Side-chain changes in a nanobody modelled against a pentapeptide repeat protein

An aspartate in a loop of the target, hydrogen-bonded to the nanobody's CDR2, marked the site on a pentapeptide repeat protein from Synechococcus sp. All structures and outcomes were computed rather than measured, with each change judged from a prediction of the interface. Residues were numbered sequentially along each chain, without an antibody numbering scheme.

Target sequence: MKEQHSWQSGTNPMNYSTEQTSVEELSKEIREHTGERVVLEGADLGEAKLSNTDLSNANLREADLGIADLTFANLREADLRGANLFGADLRGADLGGADLRGADLVGADLTFADLTFADLRGADLCLADVFGARNLTHEQLTEALLCNTVLPTGISLDPNRDCEG

Starting nanobody: QVQLQESGGGLVQSGGSLRLSCAASRNISELHQMGWYRQAPGNQRELVASITRGGNAQYVDSVKGRFTISRDIAENTVYLQMNSLNPEDTAVYYCKGTELLRRNYEEYWGKGTQVTVSS

Backbone model:
Amino acid sequence: MKEQHSWQSGTNPMNYSTEQTSVEELSKEIREHTGERVVLEGADLGEAKLSNTDLSNANLREADLGIADLTFANLREADLRGANLFGADLRGADLGGADLRGADLVGADLTFADLTFADLRGADLCLADVFGARNLTHEQLTEALLCNTVLPTGISLDPNRDCEG
Amino acid sequence: QVQLQESGGGLVQSGGSLRLSCAASRNISELHQMGWYRQAPGNQRELVASITRGGNAQYVDSVKGRFTISRDIAENTVYLQMNSLNPEDTAVYYCKGTELLRRNYEEYWGKGTQVTVSS
């Protein structure tokens, strides 16, 4: 179920990847919202300015958040399965318990993000910067993709384990 | 397109130091990641060190504590300071740059510089 222009209803989604003004309007609605689960499945939020926003428990399945500013966003327990986070700025974001299965995190900045119990199976972390990420374990990265990945101190995996494929 | 040119290789005695430089034809702050790879005869090219746009570095275990990657944005240059060299560090060292393009990335390679460590 895809949602755009409404964080609480099943309106027919529109493609906002080429409409800067529309992304800004949806971002404003998100920033003005409090206390309720936001439904943004398939939403076009590319380049969105969502720093410090509350997206906890949000349904962001397959949303486009490419190169979005999510610094210090609350994404705790958010559903990000299959989301595009290519080049997204997630510095200091709270991703505790987030479902990132199959997410595209290529080139994402996850420095100092909280990844406690995040599900990274099938997530693409190629070129991602995970320096200083909190509570990330070796086991969480077993089924992620690693190529040119900057890993936290204490993780002894090969940062180029998956560069061929 | 980005052109990368390495310099600073050469012959050095075991225990010695070298500093490799990699000059880029474009502003390196626009490249998502830069790094150094090496290839010894008969081996595959392997990562040595990389540095992100944010300045965060990654090293393979064999060079931790001995090698330092750094960059100078004003000079458009990435460096590899190699200390406590041993003969197993002998290889051609390549500079690599990575640029994000929409939903993919491109890799740029220098031509390499030879580092030879004699016993």

In the starting model, that aspartate, D129, bonded to binder T52 and N56. Binder Q33 and Y37 hydrogen-bonded to target N148, while in CDR3, L100 lay against target F86 and G107 and R103 paired with target D64. Each candidate was built on the running best and compared with it.

The first candidate, N56D with Y105R, had lower predicted affinity. N56 in CDR2 had bonded to target D129 and rested against F131, whereas Y105 in CDR3 had no stable contact. The variant could not be placed confidently. A carboxylate beside D129 would plausibly be repelled, although the changes were not tested apart.

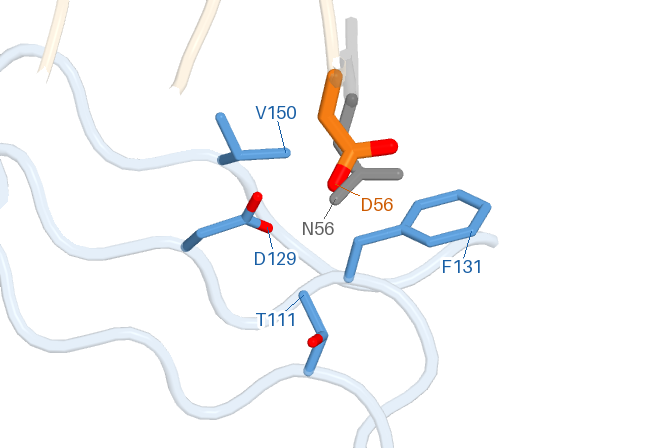
N56D near target D129 and F131, with the old side chain in gray, the new one in orange and target residues in blue. Throughout, dashed lines are the polar contacts of just the one model drawn; the text goes by what most predictions agree on, which may be fewer bonds.

T52R was disfavored by the calculation. The CDR2 threonine had hydrogen-bonded to target D129 and fitted against V150, and with arginine no reliable pose emerged. Although its charge complemented D129, arginine was probably too long for this spot.

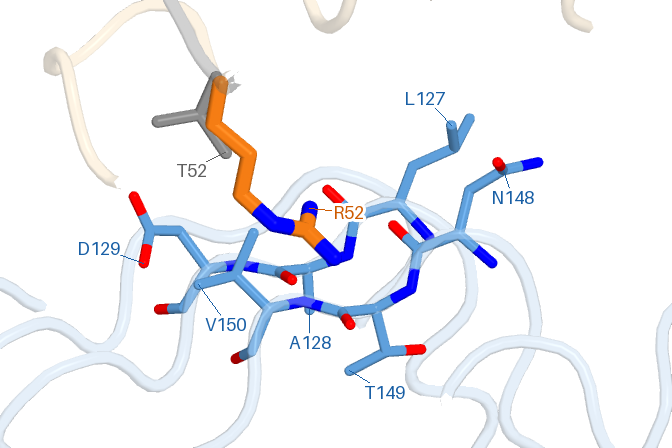
T52R laid onto the earlier design's pose, near target D129, N148 and V150.

Q33M in CDR1 produced a large predicted gain. Glutamine had bonded to the backbone of target N148; methionine instead packed against L127 and N148, and binder S50 gained a hydrogen bond to N148. A flexible nonpolar side chain apparently suited the neighboring leucine better than an amide did. This became the running best.

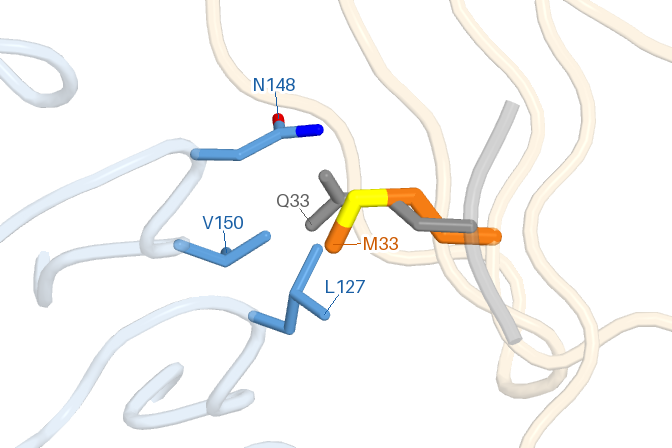
Q33M beside target L127, N148 and V150.

R102E with Y105G, both in CDR3, was predicted to impair binding severely. In the running best, R102 formed salt bridges with target D44 and D64, and Y105 now covered F86, V106 and L127. No dependable pose remained. Either reversing the charge near acidic residues or removing the ring from a hydrophobic patch could have been responsible.

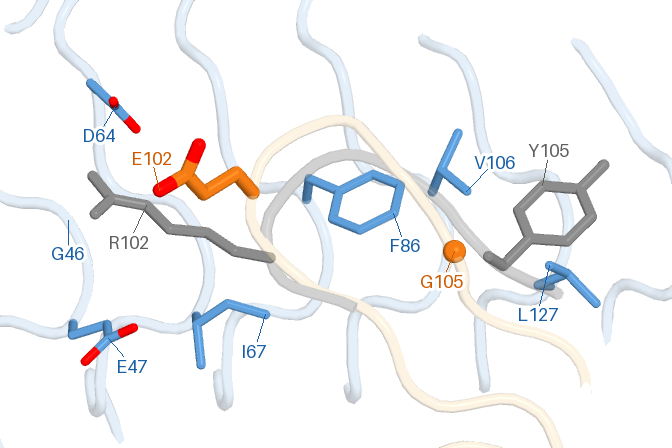
R102E and Y105G with target E47, D64, F86, V106 and L127.

With G54R in CDR2, predicted affinity was much higher. Glycine had made no lasting contact, but arginine reached target D89 and D109 and formed salt bridges with them. It also lay against target R91, where the neighboring carboxylates presumably outweighed the like charge. Binder Q58 gained a hydrogen bond to target N160, and the change was carried forward.

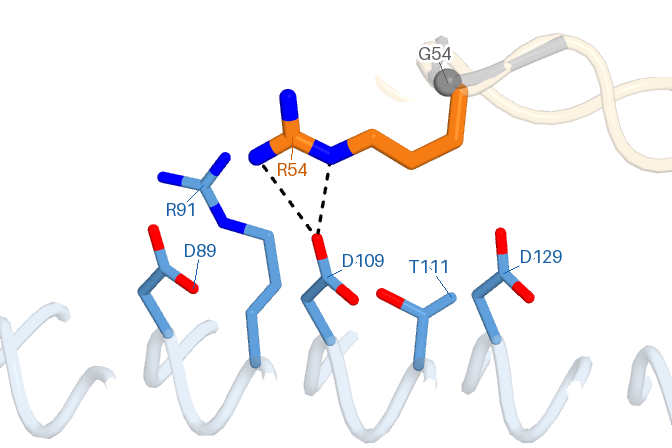
G54R among target D89, R91 and D109.

R103I in CDR3 gave a poorer predicted binder. Arginine by now only grazed target D64 and F86, and isoleucine only grazed F86. Binder Q58 lost its bond to target N160 while some packing was gained elsewhere, so the contacts offered no clear explanation.

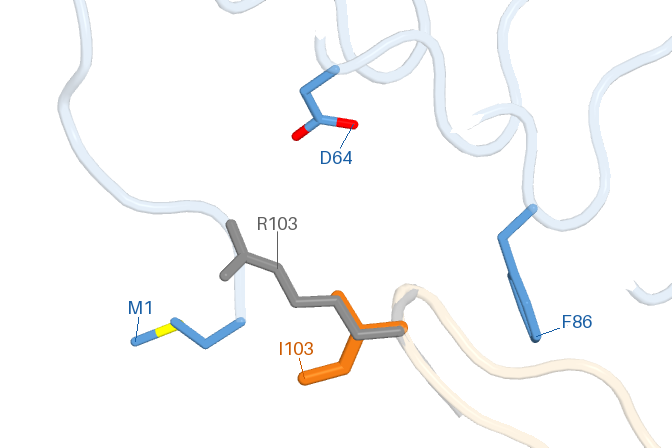
R103I near target D64 and F86.

H32Y with R102F brought a large predicted loss. H32 in CDR1 had sat against target G107 and bonded to the L127 backbone, and R102 had been paired with target E47. The model found no convincing pose. Tyrosine may have fitted poorly so near the target backbone, and phenylalanine could not form a salt bridge, but their shares were unresolved.

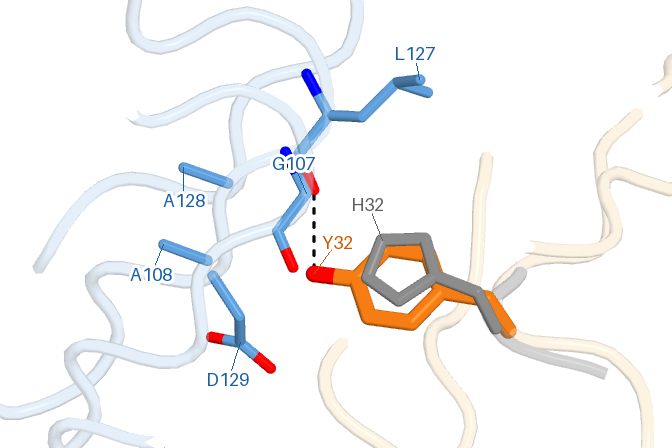
H32Y near target G107, L127 and D129.

S50L with A57S, both in CDR2, was predicted to improve binding. Leucine traded the serine's hydrogen bond to target N148 for packing on N148 and V150, while residue 57 barely met V150 in either form. Binder Q58 exchanged its bonds to target N148 and N160 for one to the L151 backbone. Binder M33 lost contact with N148, but L47 settled against N160 and T98 against L127. Better nonpolar coverage of V150 was a plausible cause, though neither change was isolated. Both entered the running best.

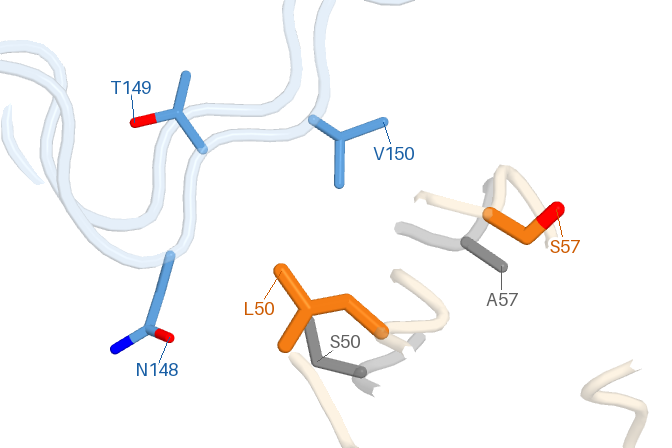
S50L and A57S near target N148, T149 and V150.

Y105L was strongly disfavored by the calculation. Tyrosine had packed on target V106 and L127; leucine kept L127 but shifted from V106 to F86, and binder R102 lost its salt bridge to target E47. Hydrophobicity alone seemed insufficient, and the larger ring may have helped to position CDR3.

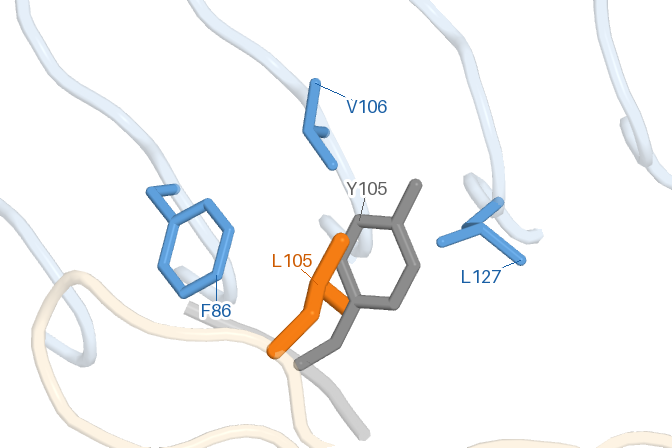
Y105L against target F86, V106 and L127.

L50K with N56S made a far poorer predicted binder. L50 had covered target N148 and V150, N56 had engaged D129 and F131, and the variant's placement was uncertain. Lysine would bring a charge to a largely nonpolar contact, and serine might fall short of D129. Either could have accounted for the result.

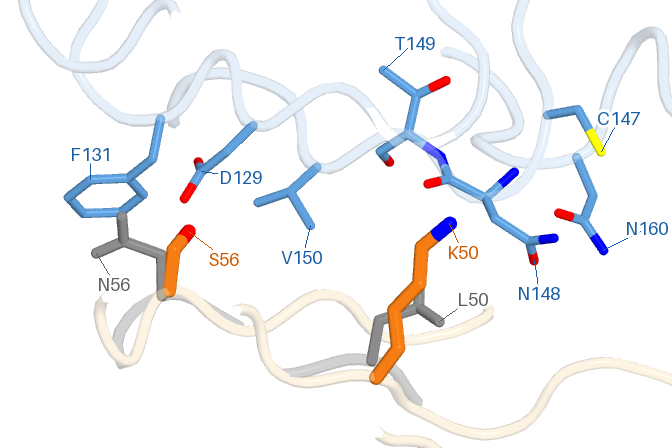
L50K and N56S laid onto the earlier design's pose, near target D129, F131, N148 and V150.

For Q58N in CDR2, predicted affinity was much lower. Asparagine retained the packing on target V150 and the bond to the L151 backbone but no longer reached P159, while binder M33 regained N148. The extra methylene of glutamine apparently mattered, although the visible difference was small for so large an effect.

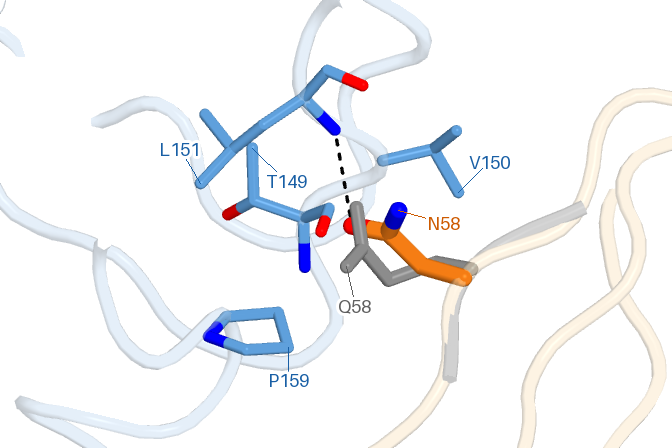
Q58N near target V150, L151 and P159.

T52L with L101Y led to a large predicted loss. T52 had engaged target D129 and V150, whereas L101 in CDR3 had only brushed I67 and F86. No trustworthy pose was obtained. Like arginine earlier, leucine was bulkier than threonine and lacked its hydroxyl, which suggested a need for a small polar residue at 52, though L101Y may also have contributed.

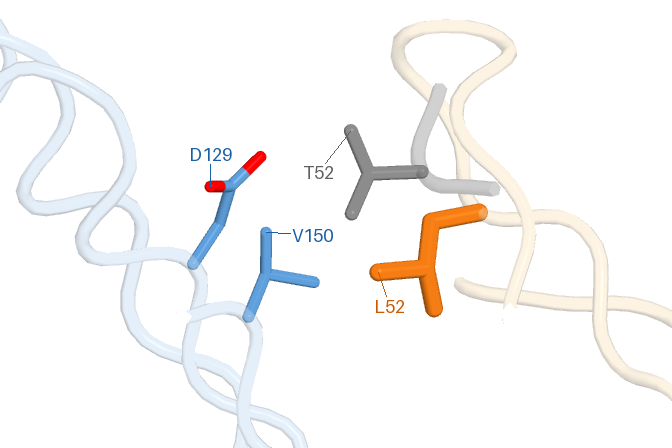
T52L beside target D129 and V150.

H32R was predicted to weaken binding greatly. Arginine still lay against target G107 but bonded to its backbone in place of that of L127, and binder M33 picked up contact with V150. The compact histidine and its particular bond to L127 thus seemed hard to replace, in keeping with the earlier candidate containing H32Y.

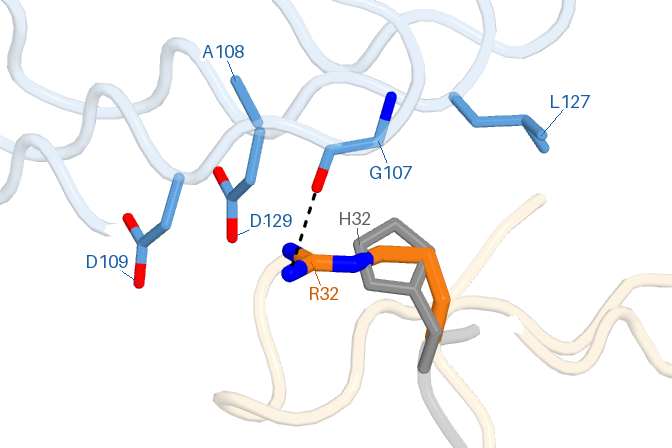
H32R near target G107, D109 and L127.

Y105H lowered predicted affinity. Histidine held on to target L127 but lost V106, while binder M33 regained N148. Leucine had also lost V106, suggesting that tyrosine's value lay partly in spanning V106 and L127 together.

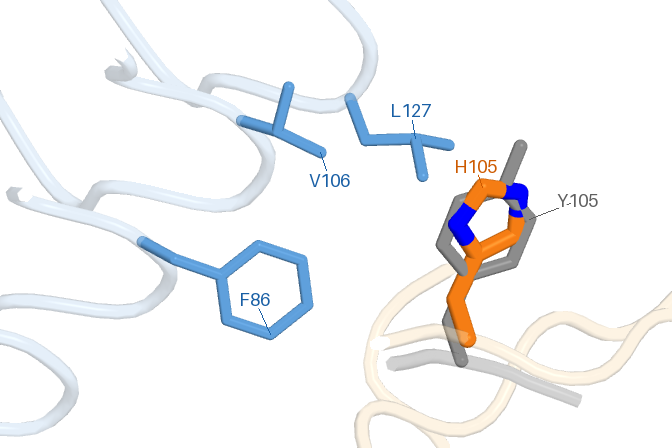
Y105H near target F86, V106 and L127.

The calculation strongly disfavored L100Y with R102Y. L100 had fitted against target F86 and G107, R102 had paired with E47, and the variant had no well-defined pose. Crowding at 100 and loss of charge at 102 were both possible causes. Every candidate that replaced R102 fared much worse, but each also carried another change.

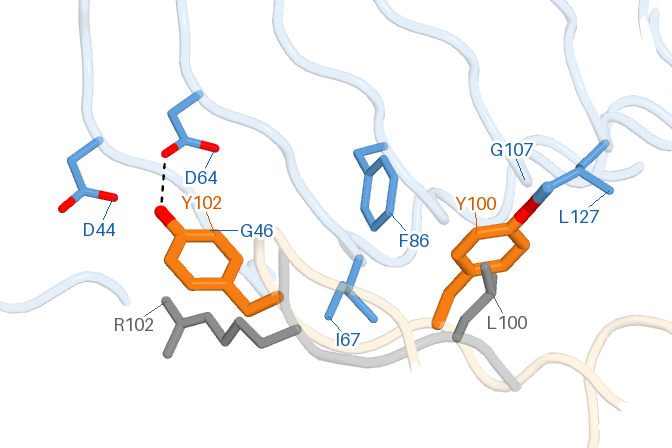
L100Y and R102Y with target D44, D64, F86 and G107.

R103S left predicted affinity essentially unchanged. The arginine's salt bridge to target D64, present in this running best, disappeared, and serine only skimmed F86. Binder R102 took up D64 and Y105 gained contact with F86, which may have compensated. Arginine therefore appeared dispensable at 103, although isoleucine had been less well tolerated. The change was not kept.

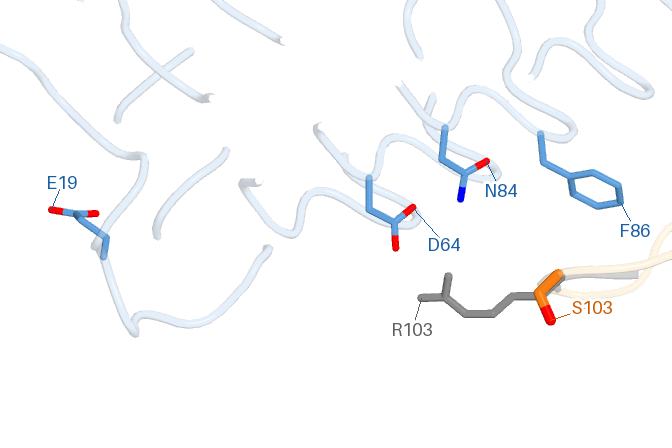
R103S near target D64, N84 and F86.

S57G with Y59F, both in CDR2, resulted in a predicted loss. Residue 57 stayed at the fringe of target V150, and the faint contact of Y59 with P159 vanished with phenylalanine. These marginal contacts did not explain the outcome, though glycine may have loosened the loop.

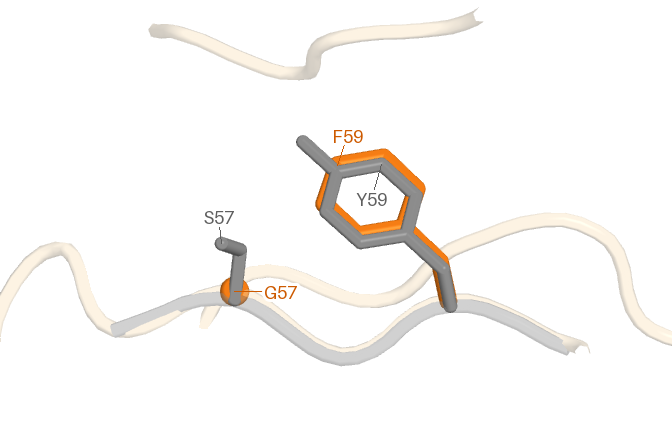
S57G and Y59F, with no target residue close enough to be drawn.

Q58N with N104G was predicted to impair binding. N58 again kept target V150 and L151 but missed P159, while residue 104 in CDR3 hardly touched F86 before or after. The loss was milder than with Q58N alone, so N104G may have offset part of it, for reasons the contacts did not reveal.

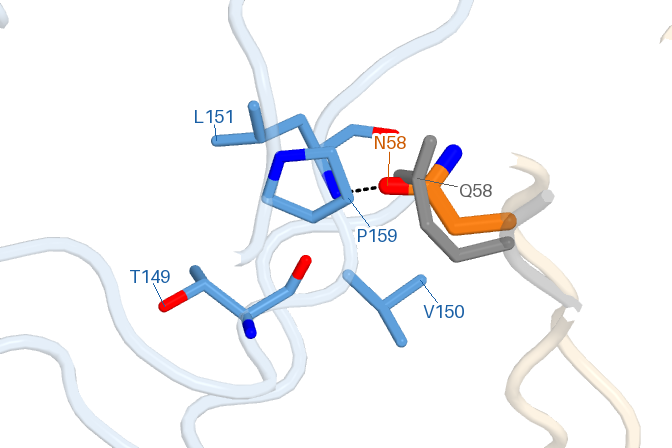
Q58N beside target T149, V150, L151 and P159.

The best design overall carried Q33M, S50L, G54R and A57S. It was a far better predicted binder than the starting nanobody, and its interface was modelled with confidence.

Final nanobody: QVQLQESGGGLVQSGGSLRLSCAASRNISELHMMGWYRQAPGNQRELVALITRRGNSQYVDSVKGRFTISRDIAENTVYLQMNSLNPEDTAVYYCKGTELLRRNYEEYWGKGTQVTVSS

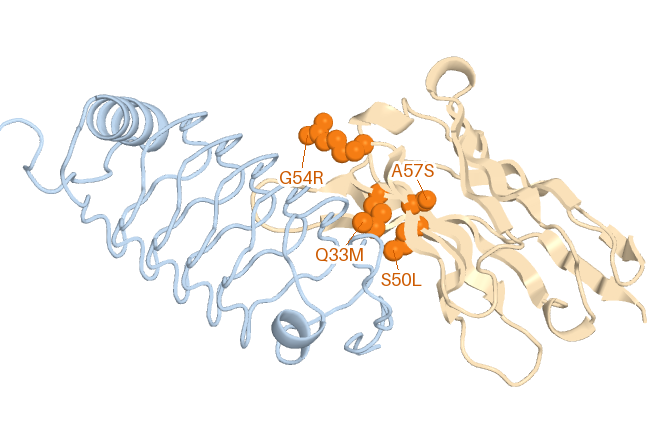
The final complex, with the target in pale blue, the binder in pale orange and the side chains that differ from the start as orange spheres.

Taken together, the predictions favored nonpolar side chains over the target's hydrophobic residues: methionine at binder position 33 against L127, tyrosine at 105 across V106 and L127, and probably leucine at 50 against V150. They favored positive charge facing the acidic patches, most clearly arginine at 54 for target D89 and D109, and less certainly arginine at 102 near E47. They also favored keeping histidine at 32 for the target L127 backbone, glutamine at 58 to reach P159, and the small, neutral hydrogen-bond donors T52 and N56 at target D129. Binder Y37 and L100 held their contacts from start to finish but were never varied alone, and position 103 tolerated serine. The calculations argued against bulkier side chains at 32 and 52, smaller ones at 58 and 105 and, on the weaker evidence of paired changes, a charge at 50, a larger residue at 100 or an acidic one at 56 or 102.